The starting design was a 122-residue nanobody set against a HicA family toxin of a type II toxin-antitoxin system from Pleosporales. Every structure and outcome here came from computation, not experiment.

Target: MKVNKRSYGTLRAMFPNTPEERRKEVDWDVFVAALGEAGFAARSGGGSMVSFKERAGTGTIIFHKPHPTPKIDPIMLQSMGKRMNKWFRWHRGVFAVVEKGDLD

Starting design: EVQLQASGGGFVQPGGSLRLSCAASGAISGLTIAGWFRQAPGKEREFVSAIDLRDPSTHYYADSVKGRFTISRDNSKNTVYLQMNSLRAEDTATYYCAWGYLFPYFLLFRYWGQGTQVTVSS

Folding the sequences together gives this model.
């Protein structure tokens, strides 16, 4: 999957290889954008339950927006990674940074 | 394979009630969450309600339906219900049932029924 550099860093933290990645915390909005680039578009419902629809399939993920602080901690990221690996075969190697030529 | 059959839609006046049913069959023994979504014309599909199939006292509601809608289930029939009371025009939509998996921090819906139309109009 081709994603921008910020989303690439976020998605790799779901499958961490370094101590820095294992400690990564991500703002809610950054997390939402990363999932969108990876094929799960957010549907705003106005509540604390946010829907992420798989663009190329039938899966829908409902995520409870963290509060009072809208951040995704490393434990949440890694738990998501395990489930995305099992159900969608995501792993660290499926992501690549969008290069200038890839936009053509 | 998982098969879901939604039913119970119809036409109703504002303030009225409807009860939707979602009957599940096939390879359903490993599924742990069931729920309802809706899609109005020109809008995105939105979450309505869900119930934990292992612990029915655990249930979820969108803010817009809290206090008006009640989700329940009957395990002997593998059926989940949505009781919709005090219906409003903005509840008009196609309602979809969905089944899937309850995980820490999120719900994953993988299997979808055909929609049933709910129309609330004077």
């Amino acid at each position: 999957m081709k994603v921008n550099k910020r989303s690439y860093g976020t998605l790799r933290a779901m499958f961490p290889n370094t101590p820095e990645e294992r400690r990564k915390e991500v703002d809610w909005d950054v997390f939402v954008a990363a999932l969108g680039e990876a094929g799960f578009a957010a549907r705003s419902g106005g509540g604390s339950m946010v829907s992420f629809k798989e663009r190329a399939g039938t899966g829908t993920i409902i995520f409870h927006k963290p509060h009072p602080t809208p951040k995704i901690d490393p434990i949440m990221l890694q738990s998501m990674g395990k489930r995305m690996n099992k159900w969608f075969r995501w792993h660290r190697g499926v992501f690549a940074v969008v290069e200038k030529g890839d936009l053509d | 394979e998982v098969q879901l059959q939604a039913s119970g839609g119809g036409f109703v006046q504002p303030g009225g009630s409807l009860r939707l049913s979602c009957a599940a069959s096939g390879a359903i023994s490993g599924l742990t969450i069931a729920g309802w979504f809706r899609q109005a014309p020109g809008k995105e599909r939105e979450f309505v309600s869900a119930i934990d199939l292992r612990d029915p006292s655990t249930h979820y509601y969108a803010d817009s339906v809290k206090g008006r809608f009640t989700i329940s289930r009957d395990n002997s029939k593998n059926t989940v219900y949505l009781q919709m009371n005090s219906l409003r025009a903005e509840d008009t939509a196609t309602y979809y049932c969905a089944w899937g998996y309850l995980f820490p921090y999120f719900l994953l819906f993988r299997y979808w029924g055909q929609g049933t139309q709910v129309t609330v109009s004077s």

Numbering is sequential, not by an antibody scheme. The binder's CDR3 lay along a target strand, with L107 and F109 pairing backbones with target I62 and T60. Binder F106 sat between that strand and a helix, while binder Y101, F103 and L108 gathered around target W87. Framework residues also touched the target's sheet.

## Trial 1

Binder F106, which touched target I61, F63, M80 and R83, became W. The binder was now predicted to bind less readily than the start. No reliable pose emerged; perhaps this loop could not accommodate the larger ring.

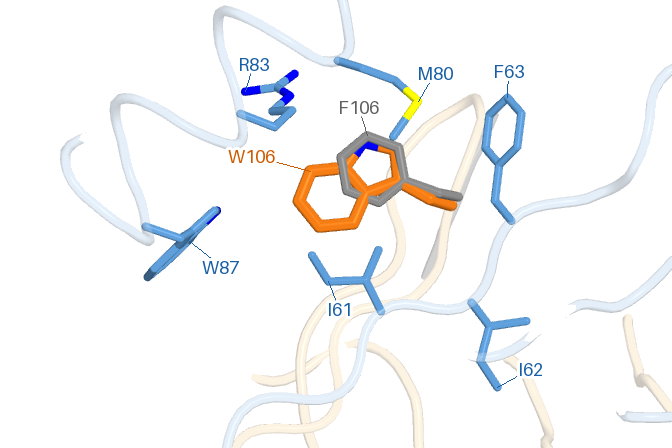
F to W at position 106, old side chain gray and new orange, with target I61, F63, M80 and R83 in blue. Here and below, any dashes link polar atoms that lie close in one sampled model; the text goes by what most predictions agree on, which may be fewer bonds.

## Trial 2

L to Y at position 107 changed a side chain resting on target I62. The replacement weakened predicted binding and was dropped. The pose was uncertain, but a hydroxyl may suit this greasy surface poorly.

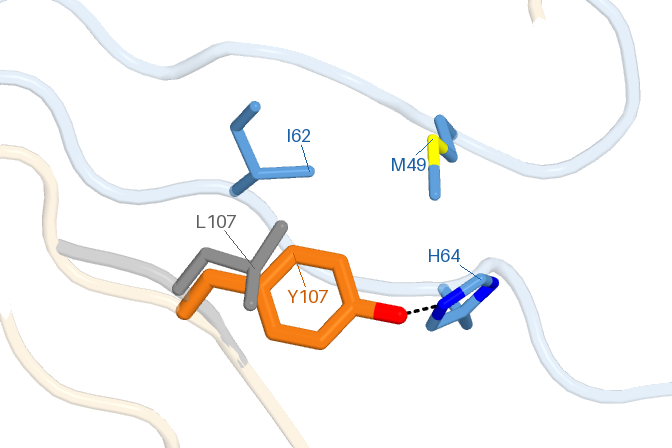
L to Y at position 107, with target M49, I62 and H64.

## Trial 3

The replacements were T to I at position 58, Y to F at 101 and Y to D at 105. Binder T58 had no stable contact, Y101 touched target W87, and Y105 touched target I75, M76 and S79. Together they probably made no difference to modelled binding, and were not kept. F101 still met target W87, while D105 only grazed the target; gains and losses may have cancelled.

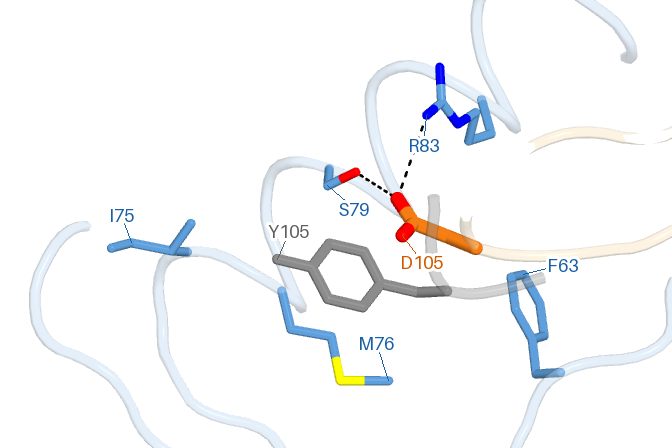
Y to D at position 105, with target I75, M76 and S79.

## Trial 4

This trial combined F to M at position 103, L to F at 108 and R to E at 110. The old residues all met target W87 and, respectively, target R83, F88 and T58. Predicted binding was worse than that of the best design so far. With no dependable pose, the cause stayed open.

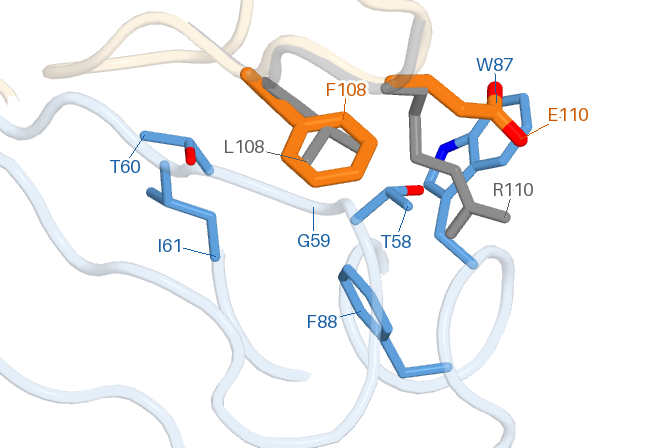
L to F at 108 and R to E at 110, overlaid on the earlier pose, with target T58, W87 and F88.

## Trial 5

A to V at position 34 came with Y to G at 105 and R to N at 110. Binder A34 lacked stable contacts, Y105 lay against the target helix, and R110 hydrogen-bonded to target T58 and W87. Against the best design so far, the variant was computed to bind more weakly. It could not be placed reliably, and no single replacement could be blamed.

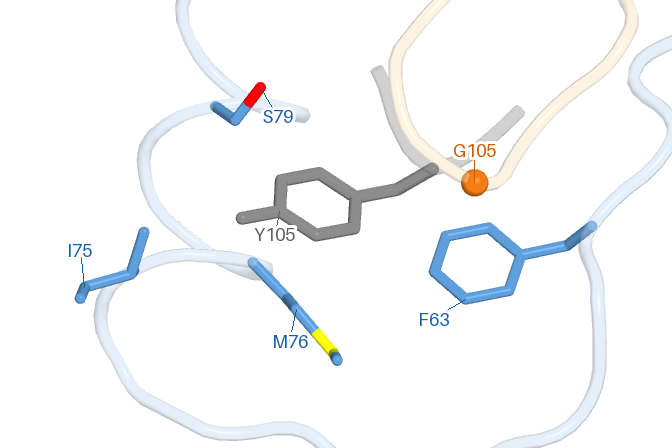
Y to G at position 105, overlaid on the earlier pose, with target I75, M76 and S79.

## Trial 6

Y to F at position 101 removed the hydroxyl from a ring touching target W87. With this replacement, expected affinity fell, so the starting design stood. There was no settled pose to explain why.

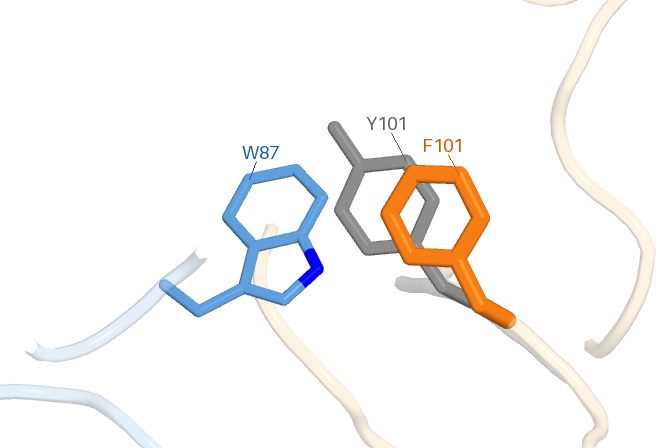
Y to F at position 101, with target W87.

## Trial 7

F to Y at position 103 added a hydroxyl to a ring lying against target R83 and W87. The binder was now predicted to bind more readily, and became the best design so far. Y103 kept both contacts and added a hydrogen bond to target W87, the likely source of the gain.

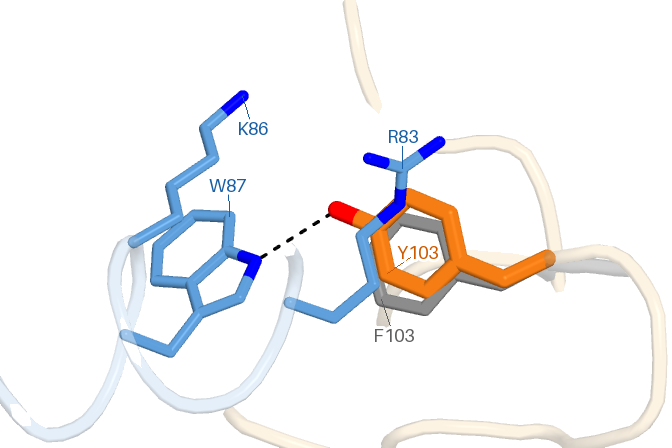
F to Y at position 103, with target R83, K86 and W87.

## Trial 8

F to W at position 106 recurred, now alongside Y103, at the ring touching target I61, F63, M80 and R83. It greatly weakened predicted binding and was dropped. No trustworthy pose resulted, again suggesting a poor fit in this version of the loop.

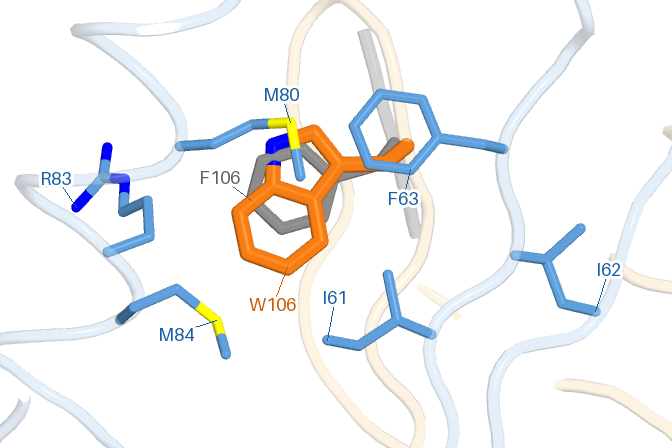
F to W at position 106, with target I61, F63, M80 and R83.

## Trial 9

Y to F at position 101, against target W87, also recurred. It probably left modelled binding unchanged, and was not kept. F101 preserved the contact, so here the ring seemed to matter more than its hydroxyl.

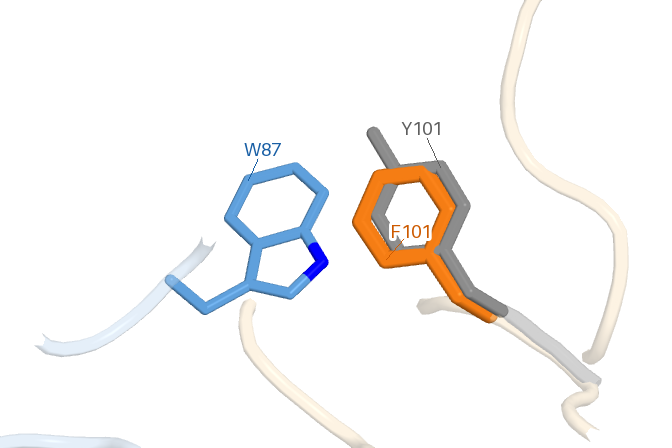
Y to F at position 101, with target W87.

## Trial 10

F to Y at position 106 altered the ring among target I61, F63, M80 and R83. Predicted binding was far worse than that of the best design so far. The pose was unresolved, though burying a hydroxyl among mostly nonpolar residues could be costly.

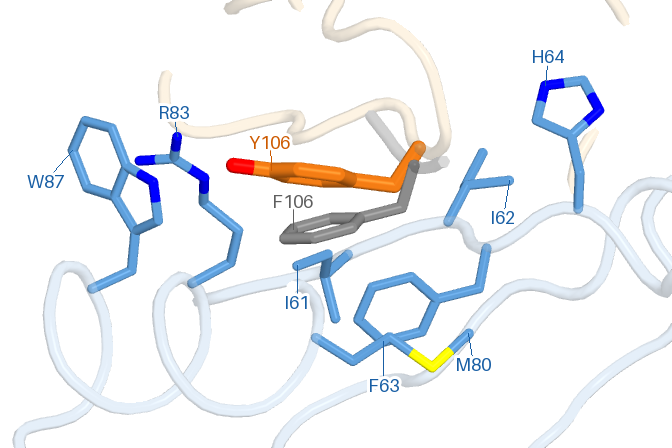
F to Y at position 106, with target I61, F63, M80 and R83.

## Trial 11

The replacements were Y to F at position 101, Y to D at 105 and L to F at 107. Y101 had touched target W87, Y105 target M76 and S79, and L107 target I62. Compared with the best design so far, the variant was computed to bind far more weakly. No reliable pose showed what was responsible.

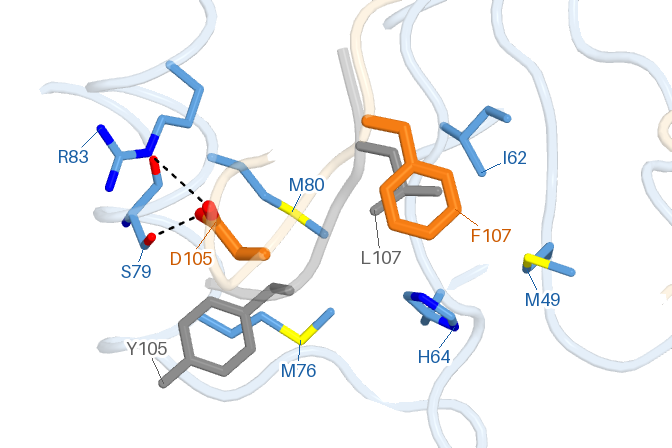
Y to D at 105 and L to F at 107, with target I62, M76 and S79.

## Trial 12

L to K at position 102 joined F to W at 106 and L to F at 107. L102 had no lasting contact, F106 touched target I61, F63, M80 and R83, and L107 paired with target I62. With all three, expected affinity rose, and they were carried forward.

W106 and F107 kept the old contacts, and K102 made none. Binder Y105 left target S79 and gained a backbone hydrogen bond with target H64. Since W106 alone had twice fared worse, its companions may have helped the loop accommodate it.

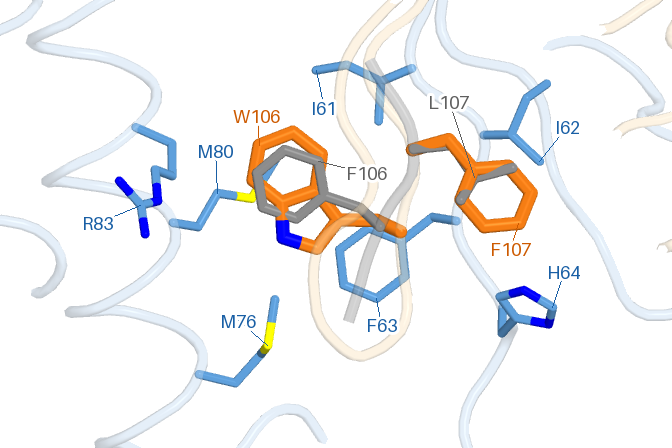
F to W at 106 and L to F at 107, with target I62, F63, M80 and R83.

## Trial 13

This trial made Y to L at position 103, L to F at 108 and R to L at 110, all at residues contacting target W87. The binder was now predicted to bind far less readily, and the set was discarded. Its placement was uncertain; disruption around target W87 seemed plausible.

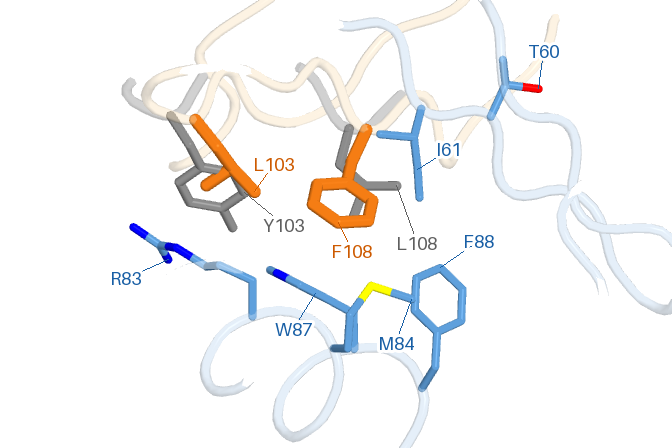
Y to L at 103 and L to F at 108, with target R83, W87 and F88.

## Trial 14

S to G at position 29, D to S at 52 and P to G at 104 changed one residue in each CDR, none in stable contact with the target. Together they strengthened predicted binding and were kept.

The new residues made no stable contacts either. Binder Y105 engaged target H64 more closely and W106 reached target S79, although Y101's contact and Y103's hydrogen bond with target W87 were lost. The benefit was probably indirect, through loop shape.

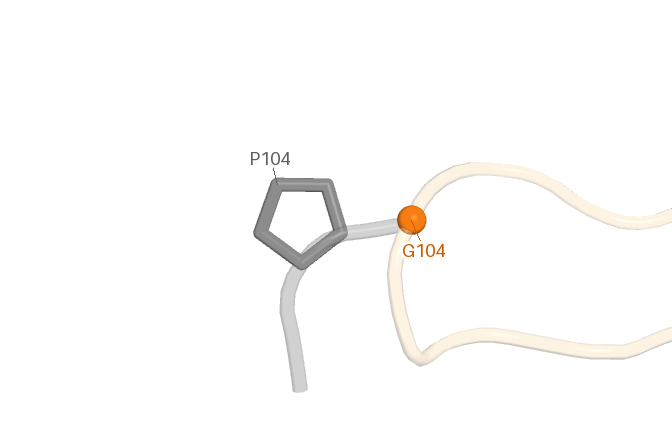
P to G at position 104, with no target residue close enough to draw.

## Trial 15

S to D at position 52 restored the original residue at a site without stable target contact. This probably impaired modelled binding severely, so S52 stayed. D52 also made no contact, but binder Y105 lost packing and a hydrogen bond with target H64. Serine may therefore have helped position CDR3.

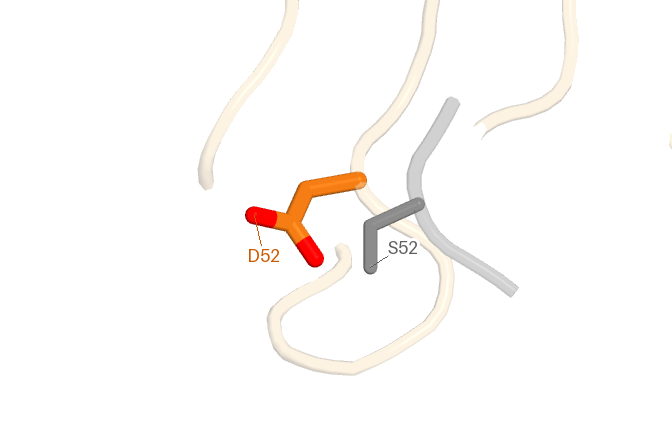
S to D at position 52, with no target residue close enough to draw.

## Trial 16

F to Y at position 107 changed a ring resting on target M49 and I62. Predicted binding was far worse than that of the best design so far. No dependable pose emerged, but as in trial 2, the hydroxyl seemed ill-suited to this nonpolar patch.

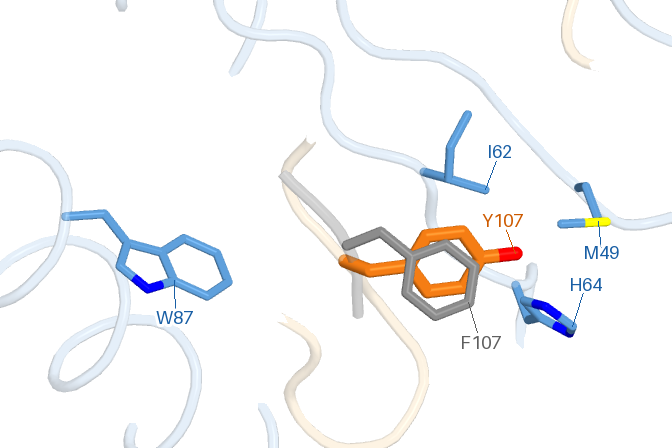
F to Y at position 107, with target M49, I62 and H64.

## Trial 17

Y to D at position 105 replaced a residue that touched target H64 and hydrogen-bonded to it through the backbone. The variant was computed to bind more tightly than the best design so far, and took its place. D105 kept both interactions, binder Y101 regained target W87, and binder R45 approached the like-charged target K53. Aspartate may have suited the turn beside G104, though the contacts did not settle this.

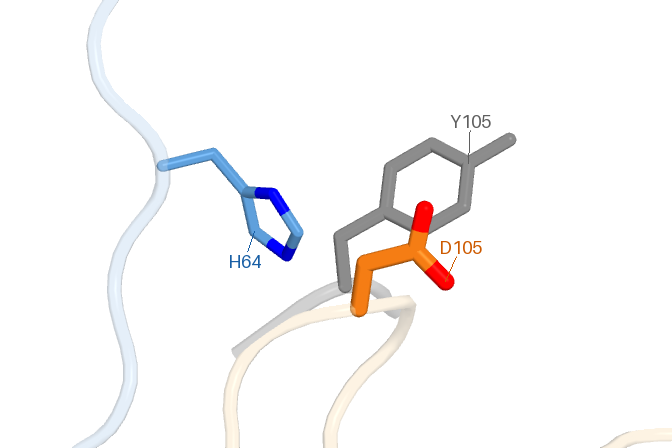
Y to D at position 105, with target H64.

## Trial 18

Y to H at position 101 changed the ring against target W87. With this replacement, expected affinity fell sharply, so Y101 stayed. Binder H101 only brushed target W87, and D105 lost its hydrogen bond to target H64. The smaller, more polar ring probably covered the tryptophan less well.

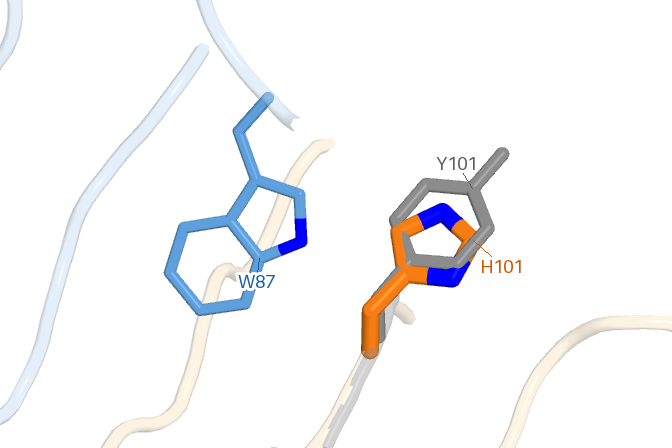
Y to H at position 101, with target W87.

## The resulting design

The overall best came from trial 17 and was predicted to bind far better than the start. It carried G29, S52, K102, Y103, G104, D105, W106 and F107, and its interface was modelled with confidence.

Final design: EVQLQASGGGFVQPGGSLRLSCAASGAIGGLTIAGWFRQAPGKEREFVSAISLRDPSTHYYADSVKGRFTISRDNSKNTVYLQMNSLRAEDTATYYCAWGYKYGDWFLFRYWGQGTQVTVSS

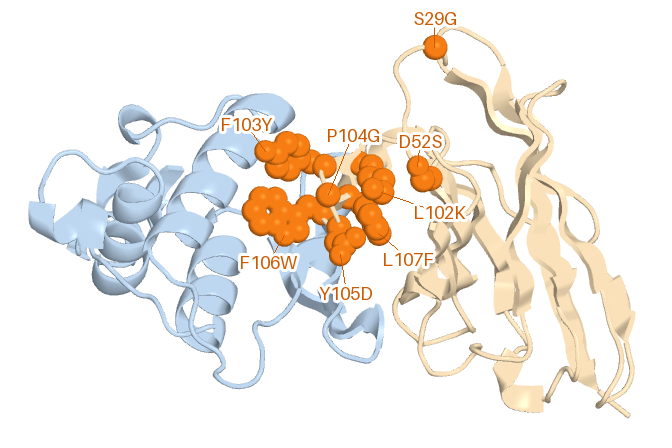
The final complex, with the target pale blue, the binder pale orange and side chains that differ from the start as orange spheres.

## What this target wants

The predictions favored a CDR3 that paired its backbone with target T60 and I62 through binder positions 109 and 107, and reached target H64 through 105. They favored a nonpolar side chain at 107 and a hydrophobic aromatic at 106, against target F63, M80 and R83. Tryptophan there was favored only when introduced with K102 and F107.

Around target W87, the preferred binder residues were Y101, Y103, L108 and R110, though the last two were never varied alone. Binder F37, F47 and W112 covered the sheet, and E44 formed a salt bridge with target R43; these went untested. Serine at binder position 52 appeared to help indirectly, and aspartate at 105 helped in the later loop.

The predictions argued against tyrosine at 106 or 107, histidine at 101, restoring aspartate at 52, and replacing 103, 108 and 110 together. They favored judging each side chain within its loop, since the same replacement could fare differently once its neighbors changed.